A phenylalanine juts from a helix of the target, serine acetyltransferase, amid a patch of aromatic and aliphatic side chains. A helical minibinder of 64 residues lies across this patch. All structures and binding outcomes described here are computed predictions, not measurements.

Target sequence: MKEIICNIKSDLFRVTGQCGFFSFLKCLYSSPGFKFLFYFRLSQRYSRITPFGFFSYLFYKHCSIKYGFQIPLSVSLGKGLAFPHFGNIVINSKVSIGDNCNILHGVTLGNVKYGKNVGSPRIGNNVFIGPGSVIIGGINVGNNTLIVANSFVNVNVPDNCIAIGNPCKIISSSISANVHMINNLSDFKQC

Starting binder: SLSEEFLELAFKMEDDDMQILVFAGFEMARFVDEMDSEKKEKLKKQLRKMLRSFRKIYEEEKNQ

In silico complex, binder last:
Amino acid sequence: MKEIICNIKSDLFRVTGQCGFFSFLKCLYSSPGFKFLFYFRLSQRYSRITPFGFFSYLFYKHCSIKYGFQIPLSVSLGKGLAFPHFGNIVINSKVSIGDNCNILHGVTLGNVKYGKNVGSPRIGNNVFIGPGSVIIGGINVGNNTLIVANSFVNVNVPDNCIAIGNPCKIISSSISANVHMINNLSDFKQC
Amino acid sequence: SLSEEFLELAFKMEDDDMQILVFAGFEMARFVDEMDSEKKEKLKKQLRKMLRSFRKIYEEEKNQ
């Protein structure tokens, strides 16, 4: 009970800078990304054979189709995930995503079944994934990384780097990815 | 209505965490209240079970 509410409040904080019930109400109706995450997290926790789990799953599927979030419940999501804009986000079932990440619209996190780097991406903490980016294969995207818009990433990205372009170039950065995000979890104290 | 009962409970509760979950129940009940389906009454029965469980938690919270 407490862990799932902490995750929900961490997501709410990323959108609003707050974690109270009235902020939740406002956000639930004004942010498609938060609404999707709310029912996604409830659907991971509660069995579909229970009324709460059944309805949570129904609303998760509705948000998935309506807002273009193709994210299976098997995906491991860390705390404070933000979807600033919705639409055409596709995430493979074996992807993992750390804490305090941004995923913009048009992002694909894809599986590679053959060749180099078989598998699905593992995304670290404090990662900003710019719109239209494609990240594929069994690679690690390190902590504090920026994936620039419309990048094609099929290689490991070390911590504290910028990945840009197609083909992807890796540039070391002394600037934290957090500067591109608002309401970072460093200010969230309820977990 | 069932949805009104959930909403009233959500605003009575003092624990933000429980308010959030009970409000999810309100959204579910509102959806069911507006159904025009043979399944409506079965789903309402399930939601009433859920509401009774939340009310038990509320009464325990009040007695603490």
């Amino acid at each position: 009970m407490k862990e799932i509410i902490c995750n929900i409040k961490s997501d709410l904080f990323r959108v609003t800078g707050q974690c109270g019930f009235f902020s939740f109400l406002k956000c639930l109706y004004s942010s498609p990304g938060f609404k999707f995450l709310f029912y996604f997290r409830l659907s991971q926790r509660y069995s579909r054979i229970t009324p709460f789990g059944f309805f949570s799953y129904l609303f998760y599927k509705h948000c998935s189709i309506k807002y273009g979030f193709q994210i299976p419940l098997s995906v491991s999501l860390g705390k404070g995930l933000a979807f600033p804009h919705f639409g055409n986000i596709v995430i493979n079932s074996k992807v993992s995503i750390g804490d305090n990440c941004n995923i913009l619209h048009g992002v694909t996190l894809g599986n590679v079944k053959y060749g180099k780097n078989v598998g699905s991406p593992r995304i670290g903490n404090n990662v900003f994934i710019g719109p239209g980016s494609v990240i594929i294969g069994g690679i690690n995207v390190g902590n504090n990384t920026l994936i620039v818009a419309n990048s094609f990433v099929n290689v490991n990205v070390p911590d504290n780097c910028i990945a840009i372009g197609n083909p992807c170039k890796i540039i070391s950065s002394s600037i934290s990815a957090n500067v591109h995000m608002i309401n970072n979890l460093s200010d969230f104290k309820q977990c | 209505s069932l949805s009104e009962e959930f909403l009233e409970l959500a605003f009575k509760m003092e624990d933000d965490d429980m308010q959030i979950l009970v409000f999810a129940g309100f959204e579910m009940a509102r959806f069911v209240d507006e159904m025009d389906s043979e399944k409506k009454e079965k789903l309402k029965k399930q939601l009433r079970k859920m509401l009774r469980s939340f009310r038990k938690i509320y009464e325990e919270e009040k007695n603490q």

That phenylalanine is target F52, and it meets binder L21, A24 and M28 from helix 2 and M50 from helix 3. Each variant is made from the best design so far, the incumbent, and compared with it. Edits always refer to the binder.

## E27D and V32A

Introducing E27D and V32A sharply lowers the binder's predicted affinity. On helix 2, E27 rests against target Y29 and hydrogen bonds to it, whereas the shorter aspartate bonds to target Y39 and touches F59. Alanine at binder position 32 loses the valine's contact with target F55, while binder F54 gains one with target F52. Either edit could account for the drop.

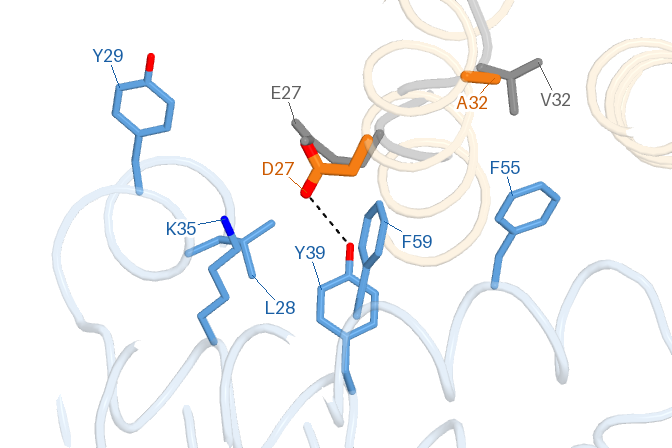
E27D and V32A, with old side chains in gray, new ones in orange, and target residues including Y29, Y39, F55 and F59 in blue. Dashes in these pictures mark polar contacts in a single prediction; the description keeps to bonds found in a majority of the models.

## G25N and M50L

G25N with M50L leaves a much weaker predicted binder. In the incumbent, G25 on helix 2 grazes target F52, and M50 lies against target P51 and F52. The variant cannot be placed reliably on the target. Asparagine may crowd the ring, or leucine may fit less well than methionine, but the effects cannot be separated.

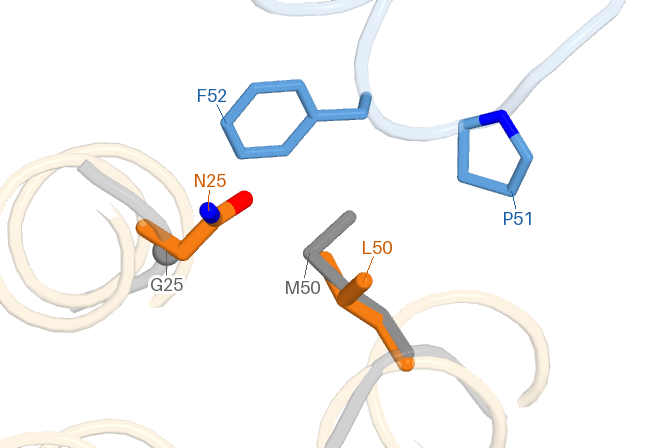
G25N and M50L, laid onto the earlier design's pose beside target P51 and F52.

## F26D and L43M

The form with F26D and L43M is predicted to perform far worse than the incumbent. Binder F26 on helix 2 only brushes target Y29, and aspartate makes no lasting contact. On helix 3, methionine preserves the leucine's contact with target F55. Elsewhere, binder F11 loses target L25, and new interactions, including a salt bridge from binder E27 to target K35, evidently do not compensate. Neither edit can be blamed alone.

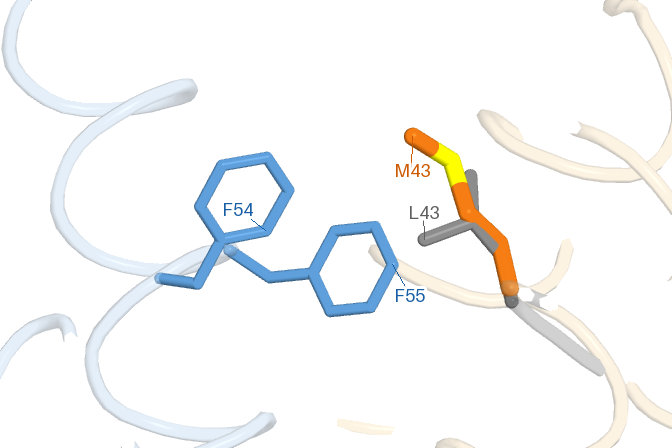
L43M beside target F54 and F55.

## V32R

Introducing V32R greatly lowers modelled affinity. The valine sits against target F55, and with arginine no dependable binding arrangement emerges. A long, charged side chain probably suits this nonpolar contact poorly.

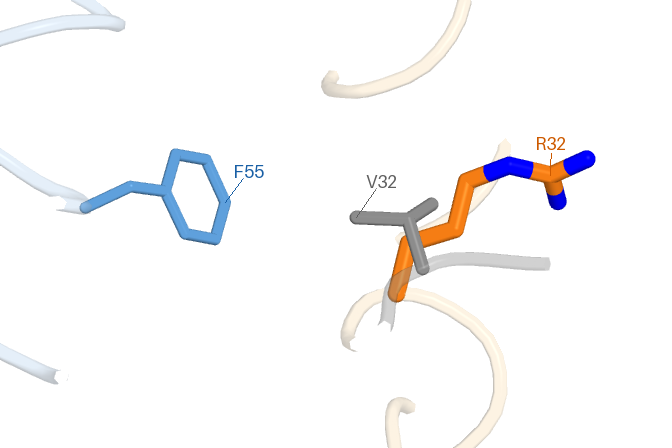
V32R beside target F55.

## M28K

M28K is expected to leave the binder far weaker. The methionine nestles among target F52, F55 and F59, while the lysine variant finds no well-defined position. Lysine is similarly long and flexible, so the likely problem is the cost of drawing its charge out of water and in among these rings.

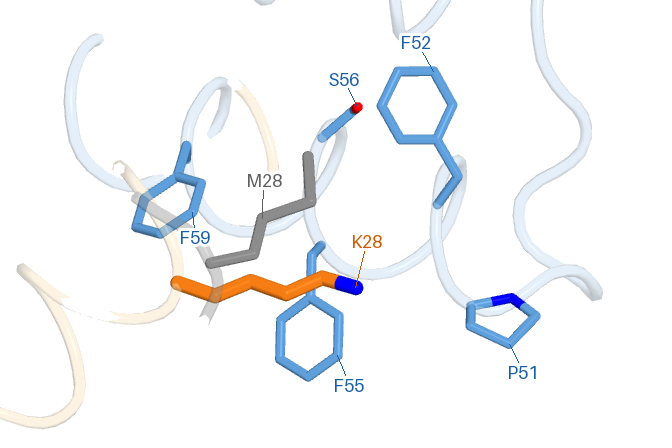
M28K with target P51, F52, F55, S56 and F59.

## K49I

The K49I form performs better than the incumbent in the prediction and takes its place. Neither lysine nor isoleucine at this helix 3 position keeps in touch with the target, so the contacts do not explain the gain.

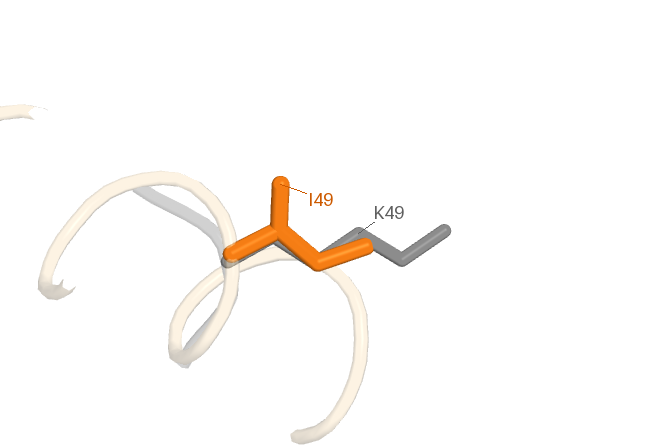
K49I, with no target residue close enough to be drawn.

## F23Y

Introducing F23Y keeps predicted affinity about the same, and the edit is not retained. Binder F23 on helix 2 is surrounded by target F21, F24, L25, L28 and Y29. Tyrosine preserves this packing and adds a hydrogen bond to target Y29. That bond may merely repay the hydroxyl's lost interactions with water.

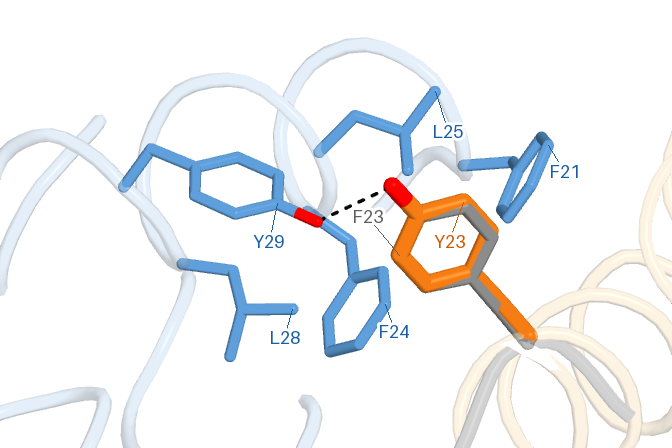
F23Y among target F21, F24, L25, L28 and Y29.

## D17E

D17E leaves a roughly equal predicted binder, so the incumbent stays. Early in helix 2, D17 touches target I5 and forms a salt bridge with target K9. Glutamate keeps the I5 contact but loses the bridge, and binder I20 also parts from target K9. These interactions with the lysine appear dispensable.

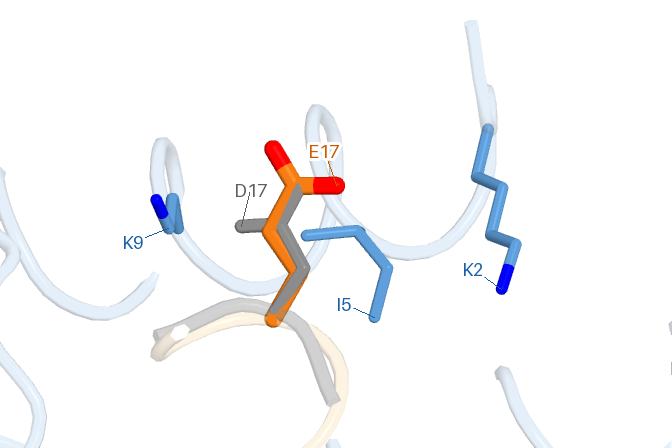
D17E near target K2, I5 and K9.

## V32D

The V32D form is computed to perform far worse than the incumbent. Aspartate gives up the valine's packing against target F55, while binder E27 gains target F59 and binder I20 loses target K9. Together with V32R, this suggests that position 32 needs nonpolar surface and tolerates neither sign of charge.

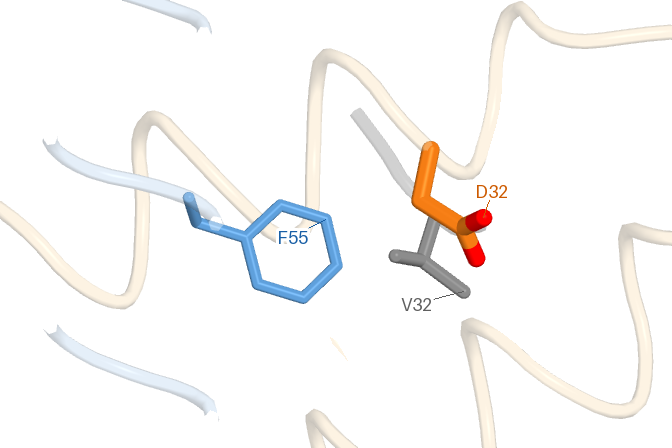
V32D beside target F55.

## M50W

Introducing M50W steeply lowers predicted affinity. Methionine covers target P51 and F52; tryptophan keeps F52 but exchanges P51 for Y46. Binder D16 also picks up target G20. The bulky, rigid indole probably cannot follow the surface as methionine does.

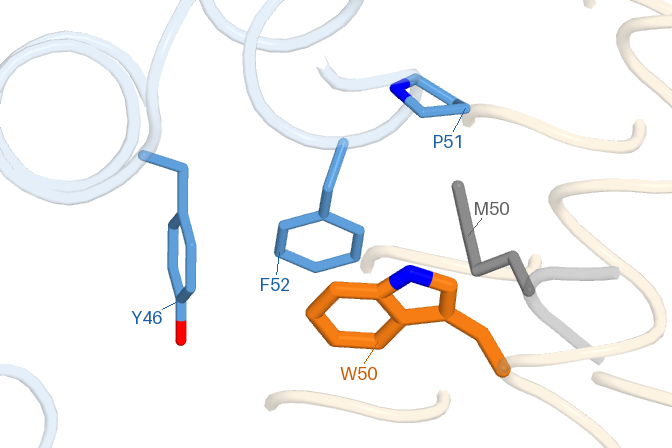
M50W with target Y46, P51 and F52.

## F26L

F26L leaves a far weaker binder in the model. The faint touch on target Y29 disappears, as does the contact of binder I20 with target K9, which D17E sheds harmlessly. Such small changes do not explain the drop. Since the variant containing F26D also fares badly, the ring may support the binder's own structure.

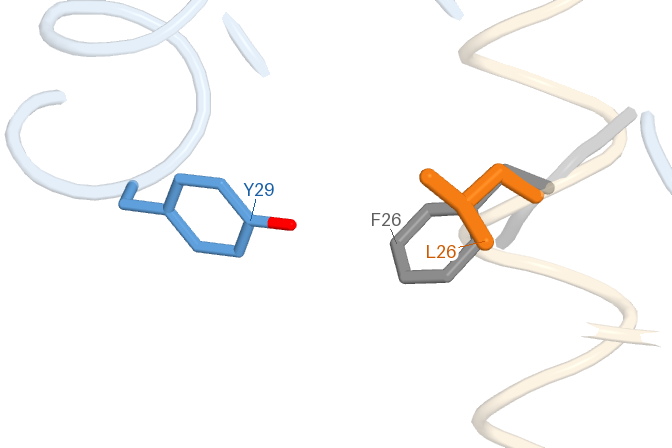
F26L beside target Y29.

## Q19N and L43F

The form with Q19N and L43F is predicted to outperform the incumbent, and both edits join K49I. On helix 2, asparagine maintains the glutamine's contact with target F21. Phenylalanine at binder position 43 reaches target F54 as well as F55. Elsewhere, binder M18 gains target M1, binder D17 packs against target K9, and binder I20 trades target K9 and F38 for I5. Broader aromatic packing is a plausible cause, though neither edit is tested alone.

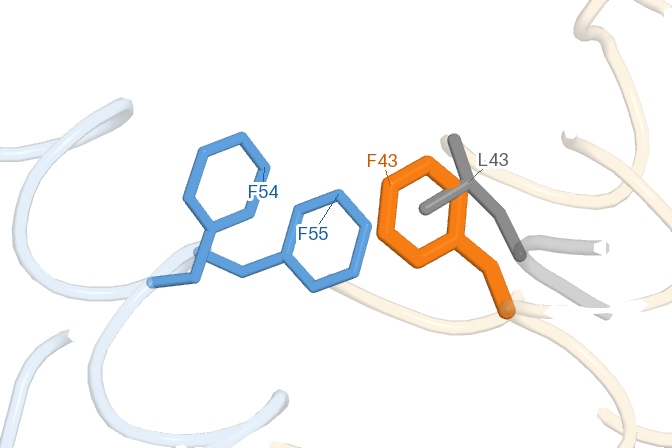
L43F beside target F54 and F55.

## E14D

Introducing E14D lowers computed affinity. This binder loop residue only skims target F21 in either form, while binder I20 shifts from target I5 to F38. The direct contacts offer no clear explanation, although aspartate might favor a different loop shape.

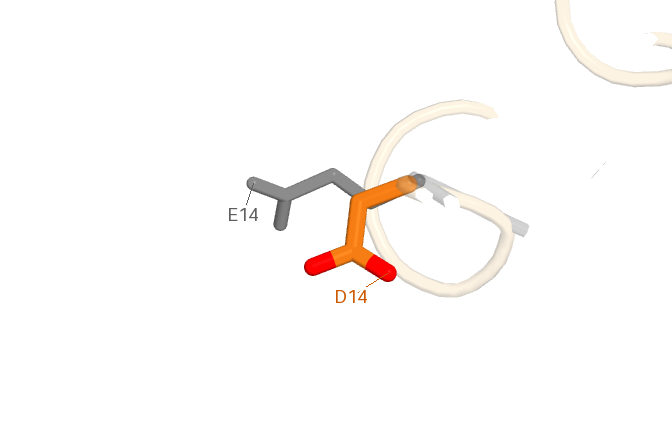
E14D, with no target residue near enough to be drawn.

## M28R

M28R leaves a much weaker predicted binder. Arginine still lies against target F52, F55 and F59, and it hydrogen bonds to S56, which methionine simply touches. Among other shifts, binder F23 loses target Y29. As with lysine, placing a charge among the rings probably costs too much, even with a hydrogen bond in return.

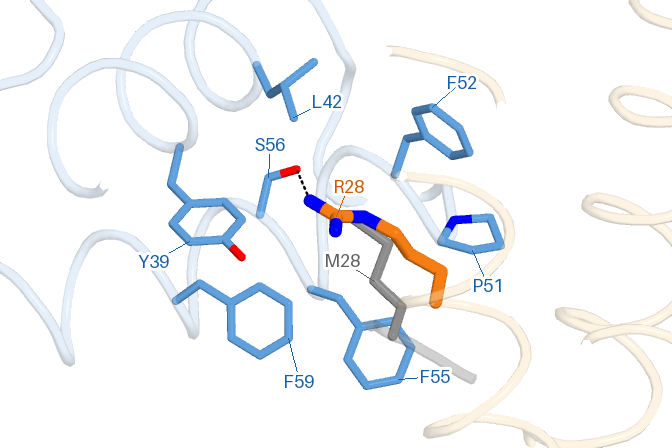
M28R among target residues including F52, F55, S56 and F59.

## L47I

The L47I form is modelled as performing better than the incumbent and is carried forward. In the incumbent, L47 on helix 3 makes only glancing contact with target P51, whereas isoleucine settles against target F55. Binder M50 gains target P51, binder F54 gains target F52, and binder I20 gains target F21, though binder F31 loses target L58. Moving the side chain's branch point seems to seat helix 3 more snugly.

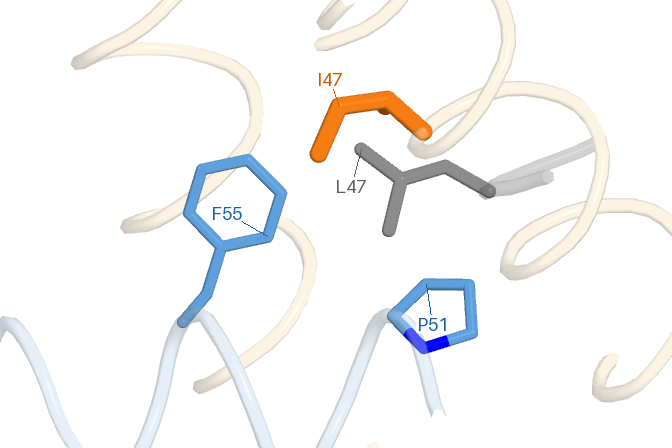
L47I with target P51 and F55.

## D16E and N19Q

Introducing D16E and N19Q keeps expected affinity about level, and neither is adopted. In the binder's loop, glutamate reaches target F21 where aspartate has no stable contact. The restored glutamine touches that ring just as asparagine does. Binder I20 exchanges target I5 and I8 for F38, among other shifts, so gains and losses may cancel.

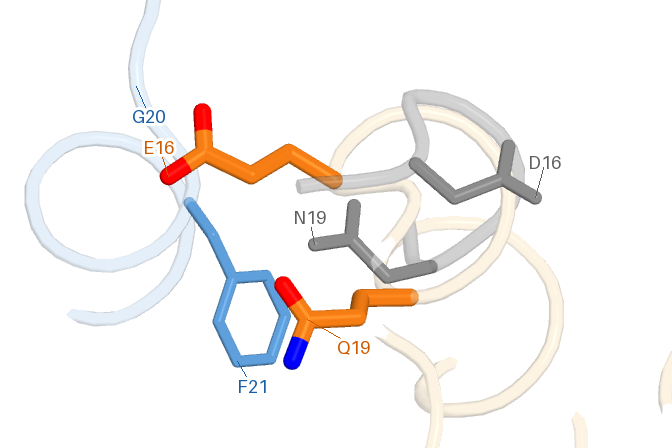
D16E and N19Q near target G20 and F21.

## A24V

A24V is predicted to leave the binder far weaker. Both alanine and valine contact target F38 and F52, but with valine, binder I20 leaves target I5, I8 and F21 for F38. The extra methyl groups may wedge helix 2 out of its close fit, and valine is also less favorable in a helix.

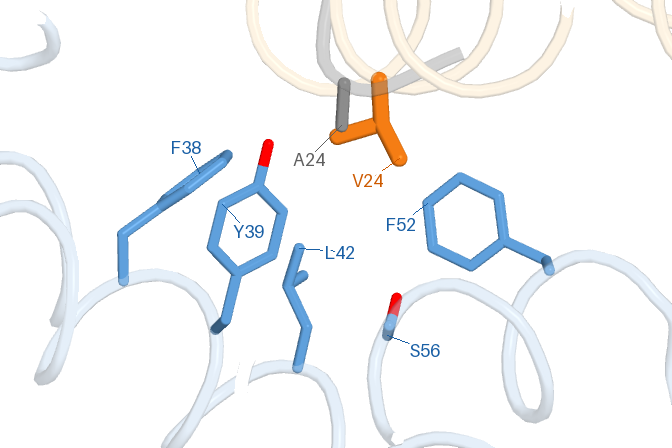
A24V with target F38, Y39, L42, F52 and S56.

## F23L

The F23L form performs worse than the incumbent in the prediction. Leucine retains target F21, F24 and L25 but no longer reaches L28 or Y29. Since tyrosine matches phenylalanine here, an aromatic ring's span appears useful.

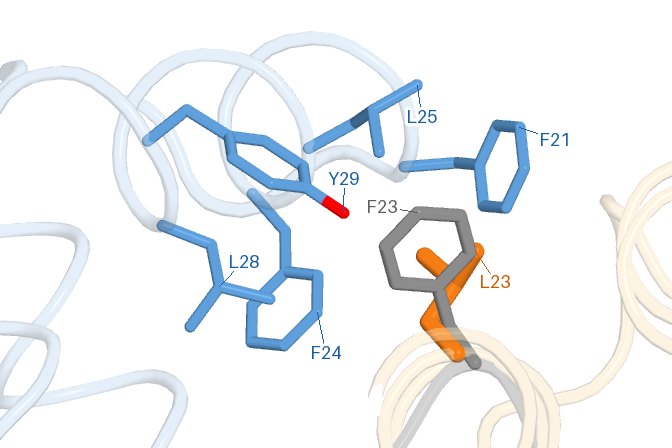
F23L among target F21, F24, L25, L28 and Y29.

## What the target wants

The best design carries Q19N, L43F, L47I and K49I. It is predicted to bind far better than the starting design, with a confidently modelled interface.

Final binder: SLSEEFLELAFKMEDDDMNILVFAGFEMARFVDEMDSEKKEKFKKQIRIMLRSFRKIYEEEKNQ

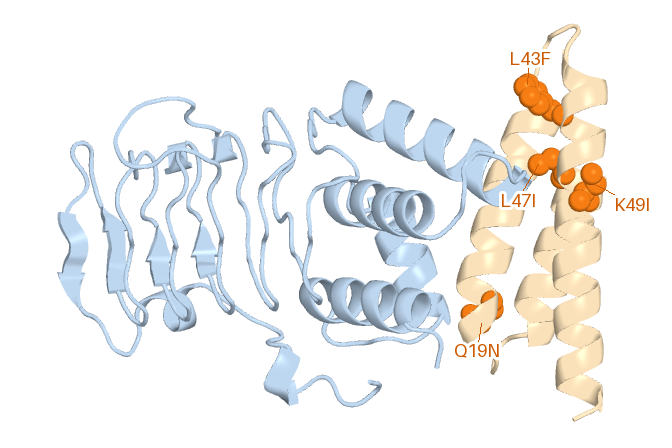
The final complex, with the target in pale blue, the binder in pale orange, and side chains that differ from the start as orange spheres.

The predictions favor a closely fitted, nonpolar binder face. On helix 2, that means an aromatic ring at position 23, a small alanine at 24 against target F38 and F52, methionine at 28 among target F52, F55 and F59, and valine at 32. They also favor keeping binder F26 and, less strongly, E14, although neither makes much contact.

On helix 3, the favored set is isoleucine at 47 against target F55, methionine at 50 over target P51 and F52, and phenylalanine at 43, whose benefit is seen only alongside Q19N. Isoleucine at 49 helps for reasons the contacts do not reveal.

An added hydrogen bond at binder position 23 brings no clear predicted gain, and the salt bridge at 17 seems optional. The predictions argue against charge at 28 or 32, extra bulk at 24 or 50, and removing the rings at 23 or 26.